# Side-chain replacements in a nanobody against a VOC domain protein

The nanobody studied here covers a set of strands and their adjoining loops on a VOC domain-containing protein from Actinomycetota. The strands offer mostly nonpolar side chains with a few polar amides, while the loops present acidic residues, backbone groups and a tyrosine.

Target sequence: MTVQHVLAVVPVSDLENAREWYSRLFDRDPDNNPMPTLVEWQVLAGAWVQVFVDPERAGYAQVNLAVDDLDAAVADVAGRGVEVGETADANKGVRLAPIADPDGNVITLIGGFRPVYDEGR

Starting nanobody: QVQLVESGGGLVQPGGSLRLSCAASGFTFGYYIMNWYRQVPGQGLEWVTSIGLVGKARYADSVKGRFTVSRDNPKSTVSLQMNSLKPEDTGVYYCMALLNAYFGVGHWGQGTQVTVSS

Here is the predicted structure of the unmutated complex.
């Protein structure tokens, strides 16, 4: 099996409301609109966030976005008028800043994420 | 100090009703998915219901139609209305607040006993 892309699906109740909100979060318009019910952003090479109309599933998605500088990312997002919740500490120096979309899906900015963790670090 | 305190448990006959409450303090309640779990005698921990940040509820099949979860974000409370109770509903009910499952950030209450017996 050769995976070429990973696409995270975020179910929402209203496409245009979500499109506007996620465009503000990502500070740009969607990269694609493949279907009338689906818009998507490429957040890095081979990785996408898809916003898809599915009112039944809306409000329970979690997407973690690991960033280099959490404090700067929080300030940047807040500066665009997107409310960011209180930063919480997790184990091993990981920090979590939660963001709720209009349906209550949670996009969490992650500081201190590492692809490999050594014991005691 | 983070706290989740459950109340409203007790002894009830089959077909009866109970209302559980969970009061939260020490964290920003509105960013947490709130959950009820139960420890049934002789079984593991069982998920009962969840309620999302904007009030959308989900239920285990075994309680759907009988249980109703609600939250009051200004009061930092979550409630569980349990109707048409069955002996199988007997257990210790735990309130759980979840911020992020993948990093294990969340809080548990101490539990409240529900006993359904004739």

Residues are numbered sequentially along each chain, without an antibody numbering scheme, and every replacement is in one of the binder's recognition loops, CDR1 to CDR3. All structures and outcomes are computed predictions, untested by experiment. Each design is built on and compared with the best so far, called the working design.

## Design 1: Asn100 to Lys

Replacing Asn100 with Lys appears to impair predicted binding severely. In CDR3, Asn100 hydrogen-bonds to target Asn64 and rests against target Leu96. With lysine, no reliable bound arrangement emerges, perhaps because a long, charged chain suits this partly nonpolar site poorly. Asn100 stays.

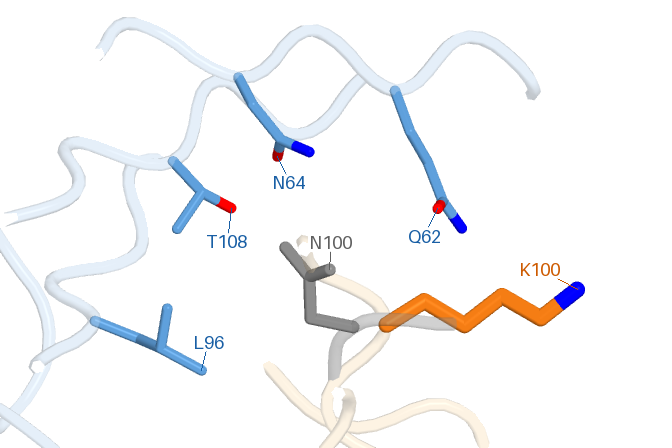
Asn100 to Lys, with the old side chain gray, the new one orange, and target Gln62, Asn64, Leu96 and Thr108 blue. The close-ups each come from a single predicted structure, whose polar contacts are dashed; the description keeps to bonds found in a majority of the models.

## Design 2: Ser50 to Leu and Ile51 to Met

As a result of changing Ser50 to Leu and Ile51 to Met, predicted affinity decreases sharply. In CDR2, the Ser50 backbone hydrogen-bonds to target Tyr60, which Ile51 only grazes. The altered binder cannot be placed with confidence. Crowding near the tyrosine is plausible, and both replacements are dropped.

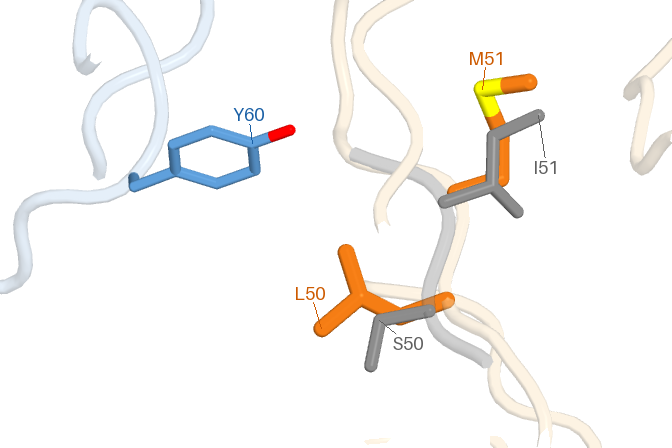
Ser50 to Leu and Ile51 to Met beside target Tyr60.

## Design 3: Thr28 to Ile and Tyr102 to Phe

Changing Thr28 to Ile and Tyr102 to Phe is expected to weaken binding greatly. Thr28 in CDR1 hydrogen-bonds to target Glu86, while Tyr102 in CDR3 brushes target Asn64. Each replacement removes a hydroxyl, but the resulting complex is too uncertain to show which matters. The starting sequence remains the working design.

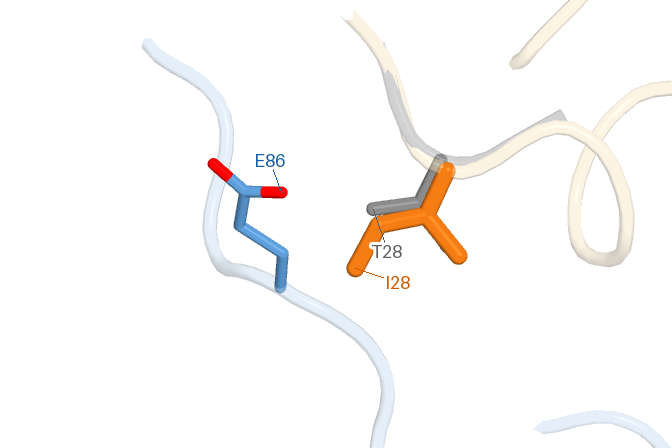
Thr28 to Ile beside target Glu86.

## Design 4: Thr28 to Asp

Due to the replacement of Thr28 with Asp, the modelled interaction is strongly reinforced. Where threonine hydrogen-bonds to target Glu86, aspartate bonds to that residue's backbone and lies against it. This fit may outweigh the repulsion between two nearby negative charges. Asp28 enters the working design.

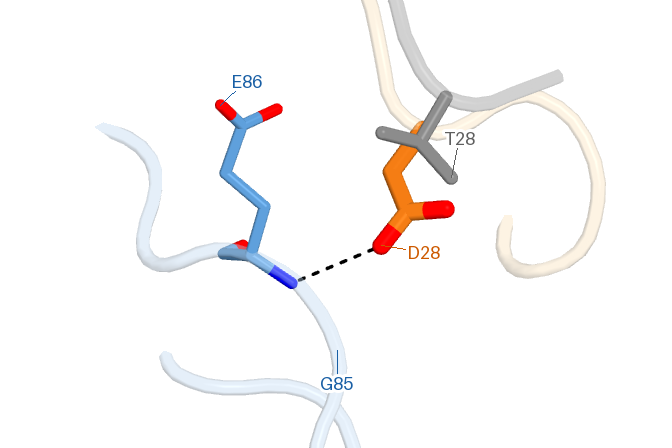
Thr28 to Asp with target Gly85 and Glu86.

## Design 5: Leu53 to Glu and Asn100 to Tyr

Changing Leu53 to Glu and Asn100 to Tyr appears to impair computed binding greatly. Leu53 in CDR2 lies against target Gly104 and Val106, an unpromising place for a charge, and tyrosine replaces the small amide that bonds to target Asn64. With no dependable complex to inspect, either could be responsible. Neither is kept.

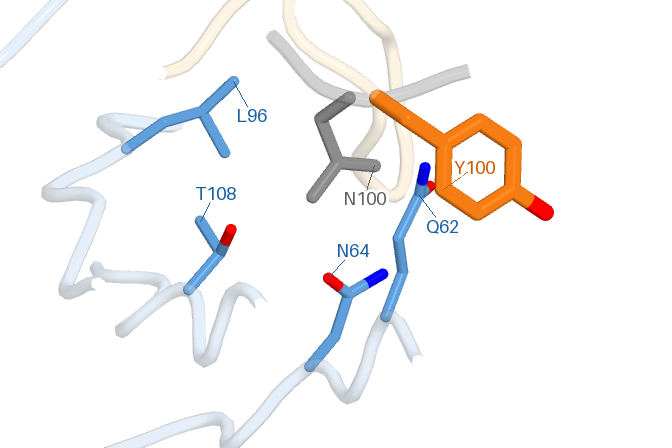
Asn100 to Tyr with target Gln62, Asn64, Leu96 and Thr108.

## Design 6: Ser50 to Met and Phe103 to Trp

As a result of changing Ser50 to Met and Phe103 to Trp, predicted affinity falls steeply. In CDR3, tryptophan retains phenylalanine's contacts with target Val94, Leu96, Ile110 and Phe113. Met50 touches target Tyr60, but that ring loses its hydrogen bonds to the binder backbone at positions 50, 52 and 56. This suggests that methionine is the problem, without isolating it. The pair is discarded.

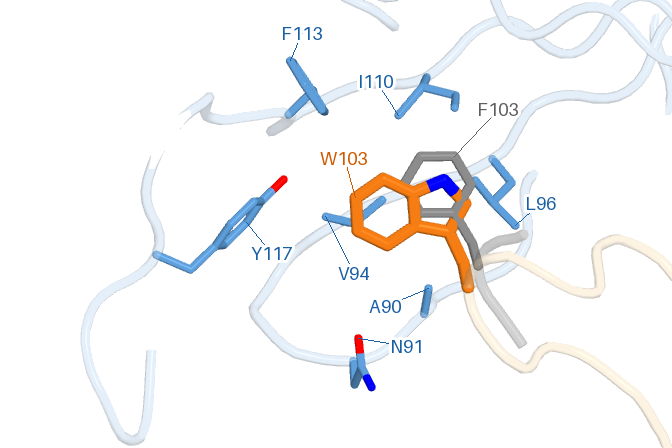
Phe103 to Trp among target residues including Val94, Leu96, Ile110 and Phe113.

## Design 7: Ile51 to Phe and Phe103 to Glu

Changing Ile51 to Phe and Phe103 to Glu is expected to leave binding about as it is. Position 51 still only skims target Tyr60, while Glu103 gives up the nonpolar patch except for target Leu96. New hydrogen bonds may compensate, joining binder Tyr31 and Tyr102 to the backbones of target Gly85 and Asn91, respectively. The working design is unchanged.

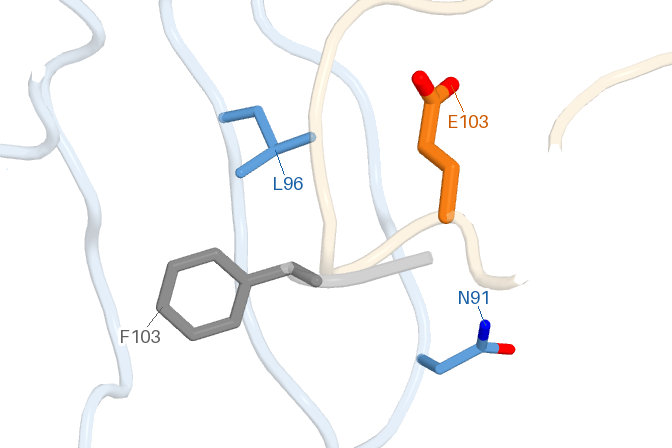
Phe103 to Glu near target Asn91 and Leu96, with the old binder superimposed on the new pose.

## Design 8: Gly30 to Lys

With Gly30 changed to Lys, the modelled interaction is essentially undisturbed. This CDR1 glycine makes no lasting contact, whereas lysine forms a salt bridge with target Glu83. Surface charge pairs often gain little over contact with water, which may apply here. The replacement is not adopted.

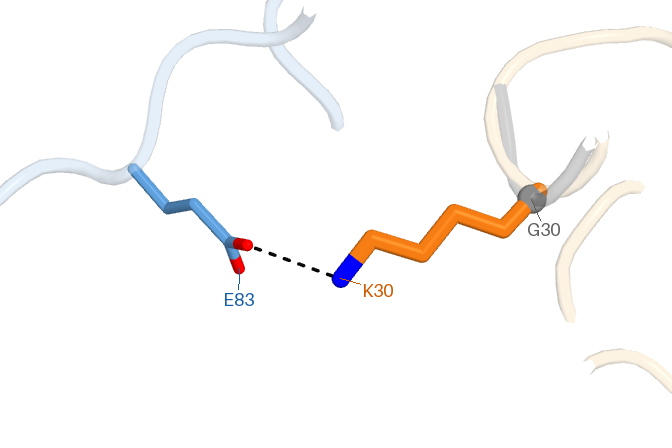
Gly30 to Lys beside target Glu83.

## Design 9: Gly30 to Lys and Gly52 to Asn

Changing Gly30 to Lys and Gly52 to Asn appears to improve predicted binding. Lys30 again pairs with target Glu83. In CDR2, Asn52 keeps glycine's backbone bond to target Tyr60, leans on that residue, and adds hydrogen bonds to the backbones of target Gly59 and Asp103. Since Lys30 alone is neutral, the gain probably comes from asparagine bridging these loops. Both are carried forward.

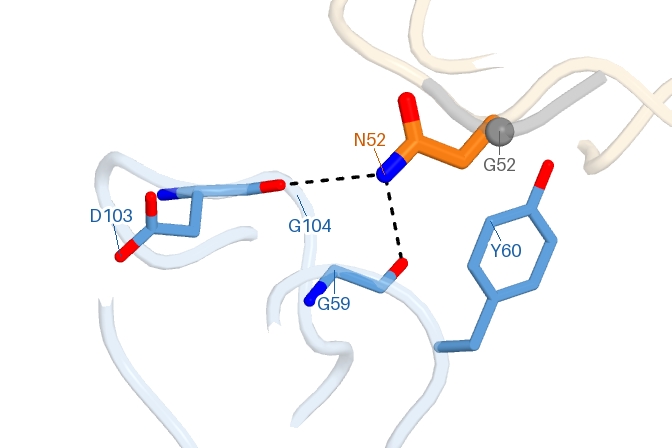
Gly52 to Asn with target Gly59, Tyr60, Asp103 and Gly104.

## Design 10: Leu99 to Met

After the replacement of Leu99 with Met, predicted affinity holds. Leucine in CDR3 touches target Pro98, and the longer methionine also reaches target Leu96. Binder Tyr102 meanwhile loses contact with target Gln62, possibly offsetting the gain. The working design keeps leucine.

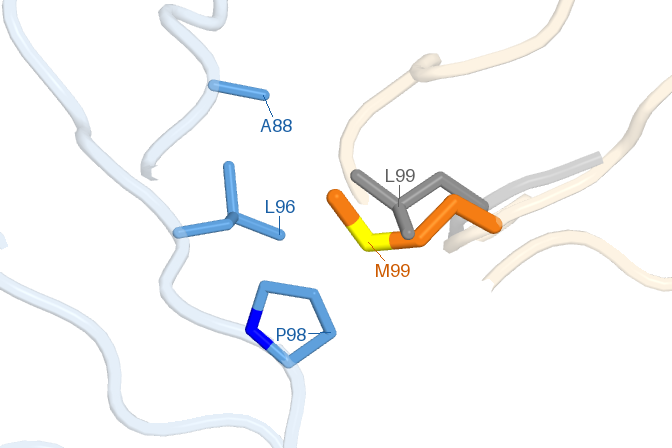
Leu99 to Met with target Ala88, Leu96 and Pro98.

## Design 11: Arg58 to Tyr

Replacing Arg58 with Tyr is expected to weaken binding greatly. Either side chain at this CDR2 position lies against target Tyr60. With the new ring, however, binder Ile33 and Ser50 lose their hold on Tyr60, and binder Asn52 loses its bond to target Gly59. Arginine's flexible chain may accommodate this cluster better, and it stays.

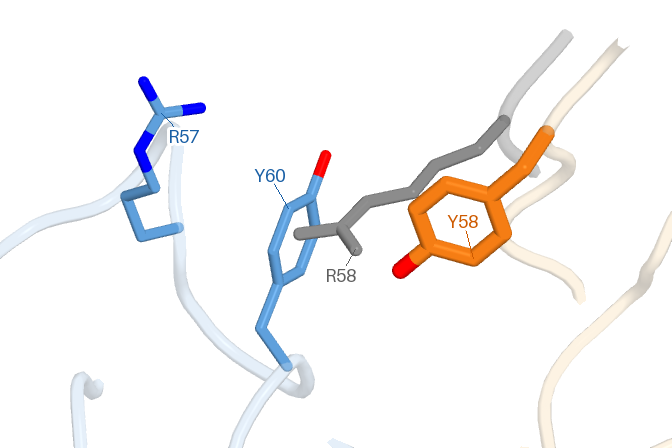
Arg58 to Tyr with target Arg57 and Tyr60.

## Design 12: Leu99 to Phe and Asn100 to Thr

Due to the changes Leu99 to Phe and Asn100 to Thr, the modelled interaction is undermined. Phe99 gains contact with target Leu96, while Thr100 loses it but still bonds to target Asn64. Binder Phe103 also withdraws from target Leu96 and Ile110, suggesting that the pair seats CDR3 less well. Neither is retained.

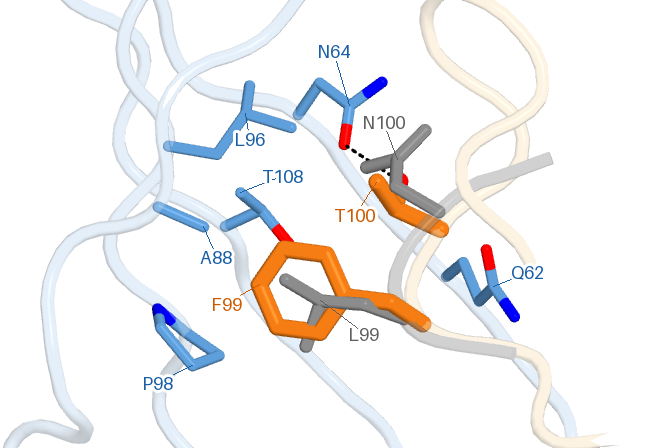
Leu99 to Phe and Asn100 to Thr near target Gln62, Asn64, Leu96 and Pro98.

## Design 13: Lys30 to Ser and Tyr31 to Phe

Changing Lys30 to Ser and Tyr31 to Phe appears to have no appreciable effect on predicted binding. Serine gives up the salt bridge to target Glu83, further evidence that it contributes little. The ring at 31 still meets target Gly85 and Pro98, trading target Ala100 for Glu83 and Val84. The working design stands.

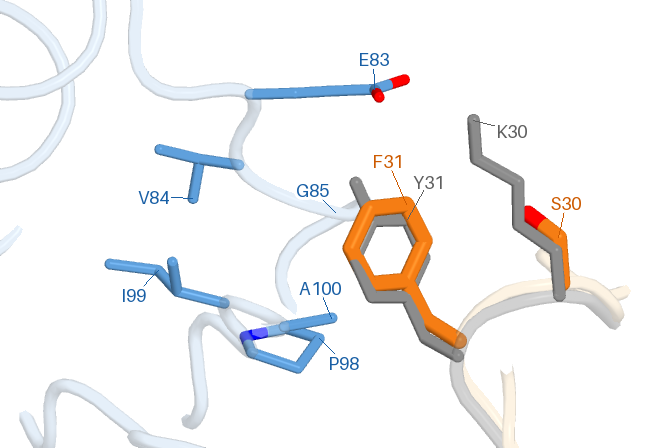
Lys30 to Ser and Tyr31 to Phe near target Glu83, Val84, Gly85, Pro98 and Ala100.

## Design 14: Ser50 to Trp

As a result of replacing Ser50 with Trp, predicted affinity drops sharply. Tryptophan touches target Tyr60, which gains a backbone bond from binder Ala57 but loses those from positions 50 and 52, along with its contact with binder Ile33. Excess bulk is the likely cause, consistent with the leucine and methionine designs. Ser50 stays.

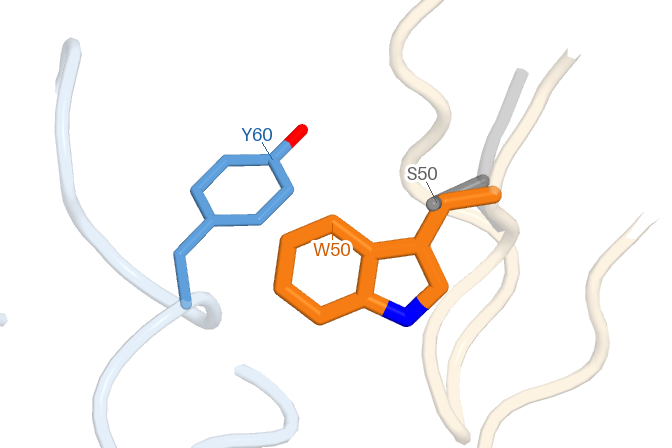
Ser50 to Trp beside target Tyr60.

## Design 15: Leu99 to Met and Tyr102 to Thr

Changing Leu99 to Met and Tyr102 to Thr is expected to improve binding. Tyr102 rests on target Gln62, whereas threonine only brushes target Asn64. Met99 spans target Leu96 and Pro98, and its backbone now hydrogen-bonds to Gln62. Because methionine alone is neutral, the smaller residue at 102 may be what makes room for this bond. Both join the working design.

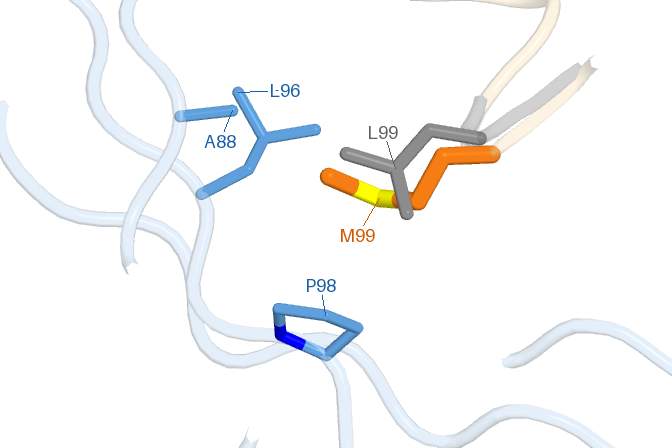
Leu99 to Met with target Ala88, Leu96 and Pro98.

## Design 16: Val54 to Lys

With Val54 changed to Lys, the computed interaction is largely undisturbed. At this CDR2 position, lysine keeps valine's contacts with target Asp103 and Gly104 and extends to target Pro102. It forms no salt bridge with the aspartate, which may explain the lack of benefit. Valine is retained.

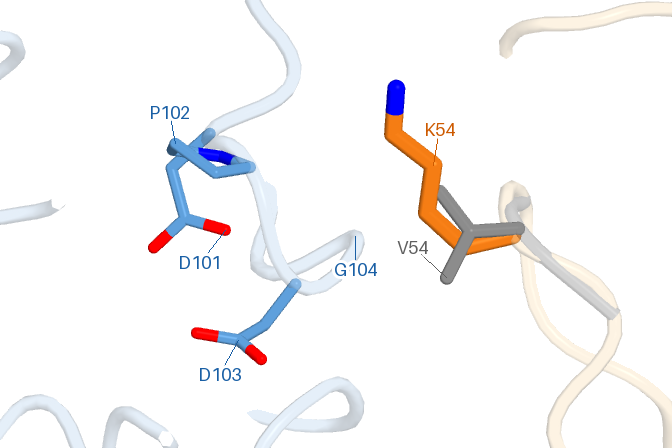
Val54 to Lys beside target Asp101, Pro102, Asp103 and Gly104.

## Design 17: Arg58 to Ser and Asn100 to Ser

Changing Arg58 to Ser and Asn100 to Ser appears to impair predicted binding severely. Ser58 scarcely reaches target Tyr60, which also loses its contact with binder Ile33 and its backbone bonds from binder Ser50 and Asn52. Ser100 lacks the bond to target Asn64. Both serines may be too short, though their effects cannot be separated. Neither is kept.

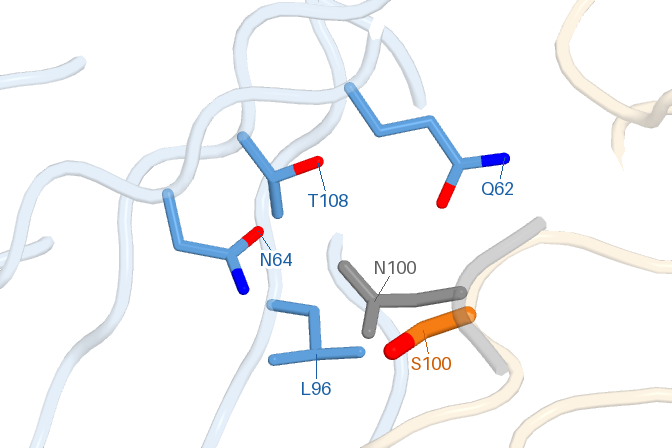
Asn100 to Ser with target Gln62, Asn64, Leu96 and Thr108.

## The resulting nanobody

Design 15 is the best overall and is predicted to bind far better than the start. It carries Thr28 to Asp, Gly30 to Lys, Gly52 to Asn, Leu99 to Met and Tyr102 to Thr.

Final sequence: QVQLVESGGGLVQPGGSLRLSCAASGFDFKYYIMNWYRQVPGQGLEWVTSINLVGKARYADSVKGRFTVSRDNPKSTVSLQMNSLKPEDTGVYYCMALMNATFGVGHWGQGTQVTVSS

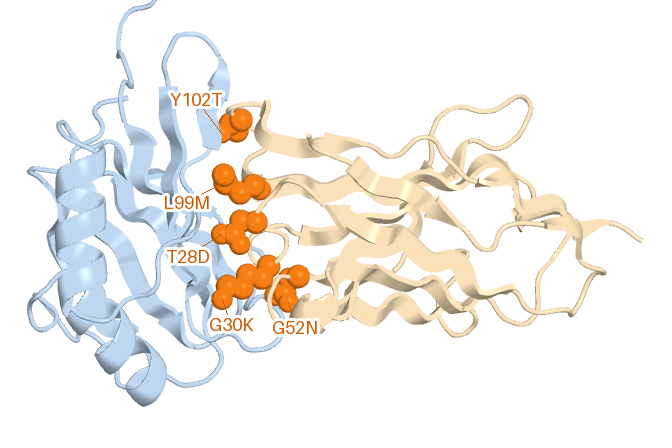
The final complex, with the target pale blue, the binder pale orange, and side chains that differ from the start as orange spheres.

## What this target wants from a binder

The predictions favor a close fit around target Tyr60, built from binder Ile33, Ser50, Asn52, Lys56 and Arg58. They prefer a small residue at 50, an amide that reaches the target backbone at 52, and arginine at 58. In CDR1, they favor aspartate at 28 against the backbone of target Glu86, and accept either tyrosine or phenylalanine at 31.

Over the strands, they favor binder Asn100 bonded to target Asn64, and a flexible nonpolar residue at 99 paired with a small one at 102. Binder positions 30 and 54 look tolerant, with little gained from positive charge, and even Phe103 can be replaced in one pairing. The clearest things to avoid are bulk at 50, tyrosine at 58 and lysine at 100, where every design that gives up asparagine fares worse.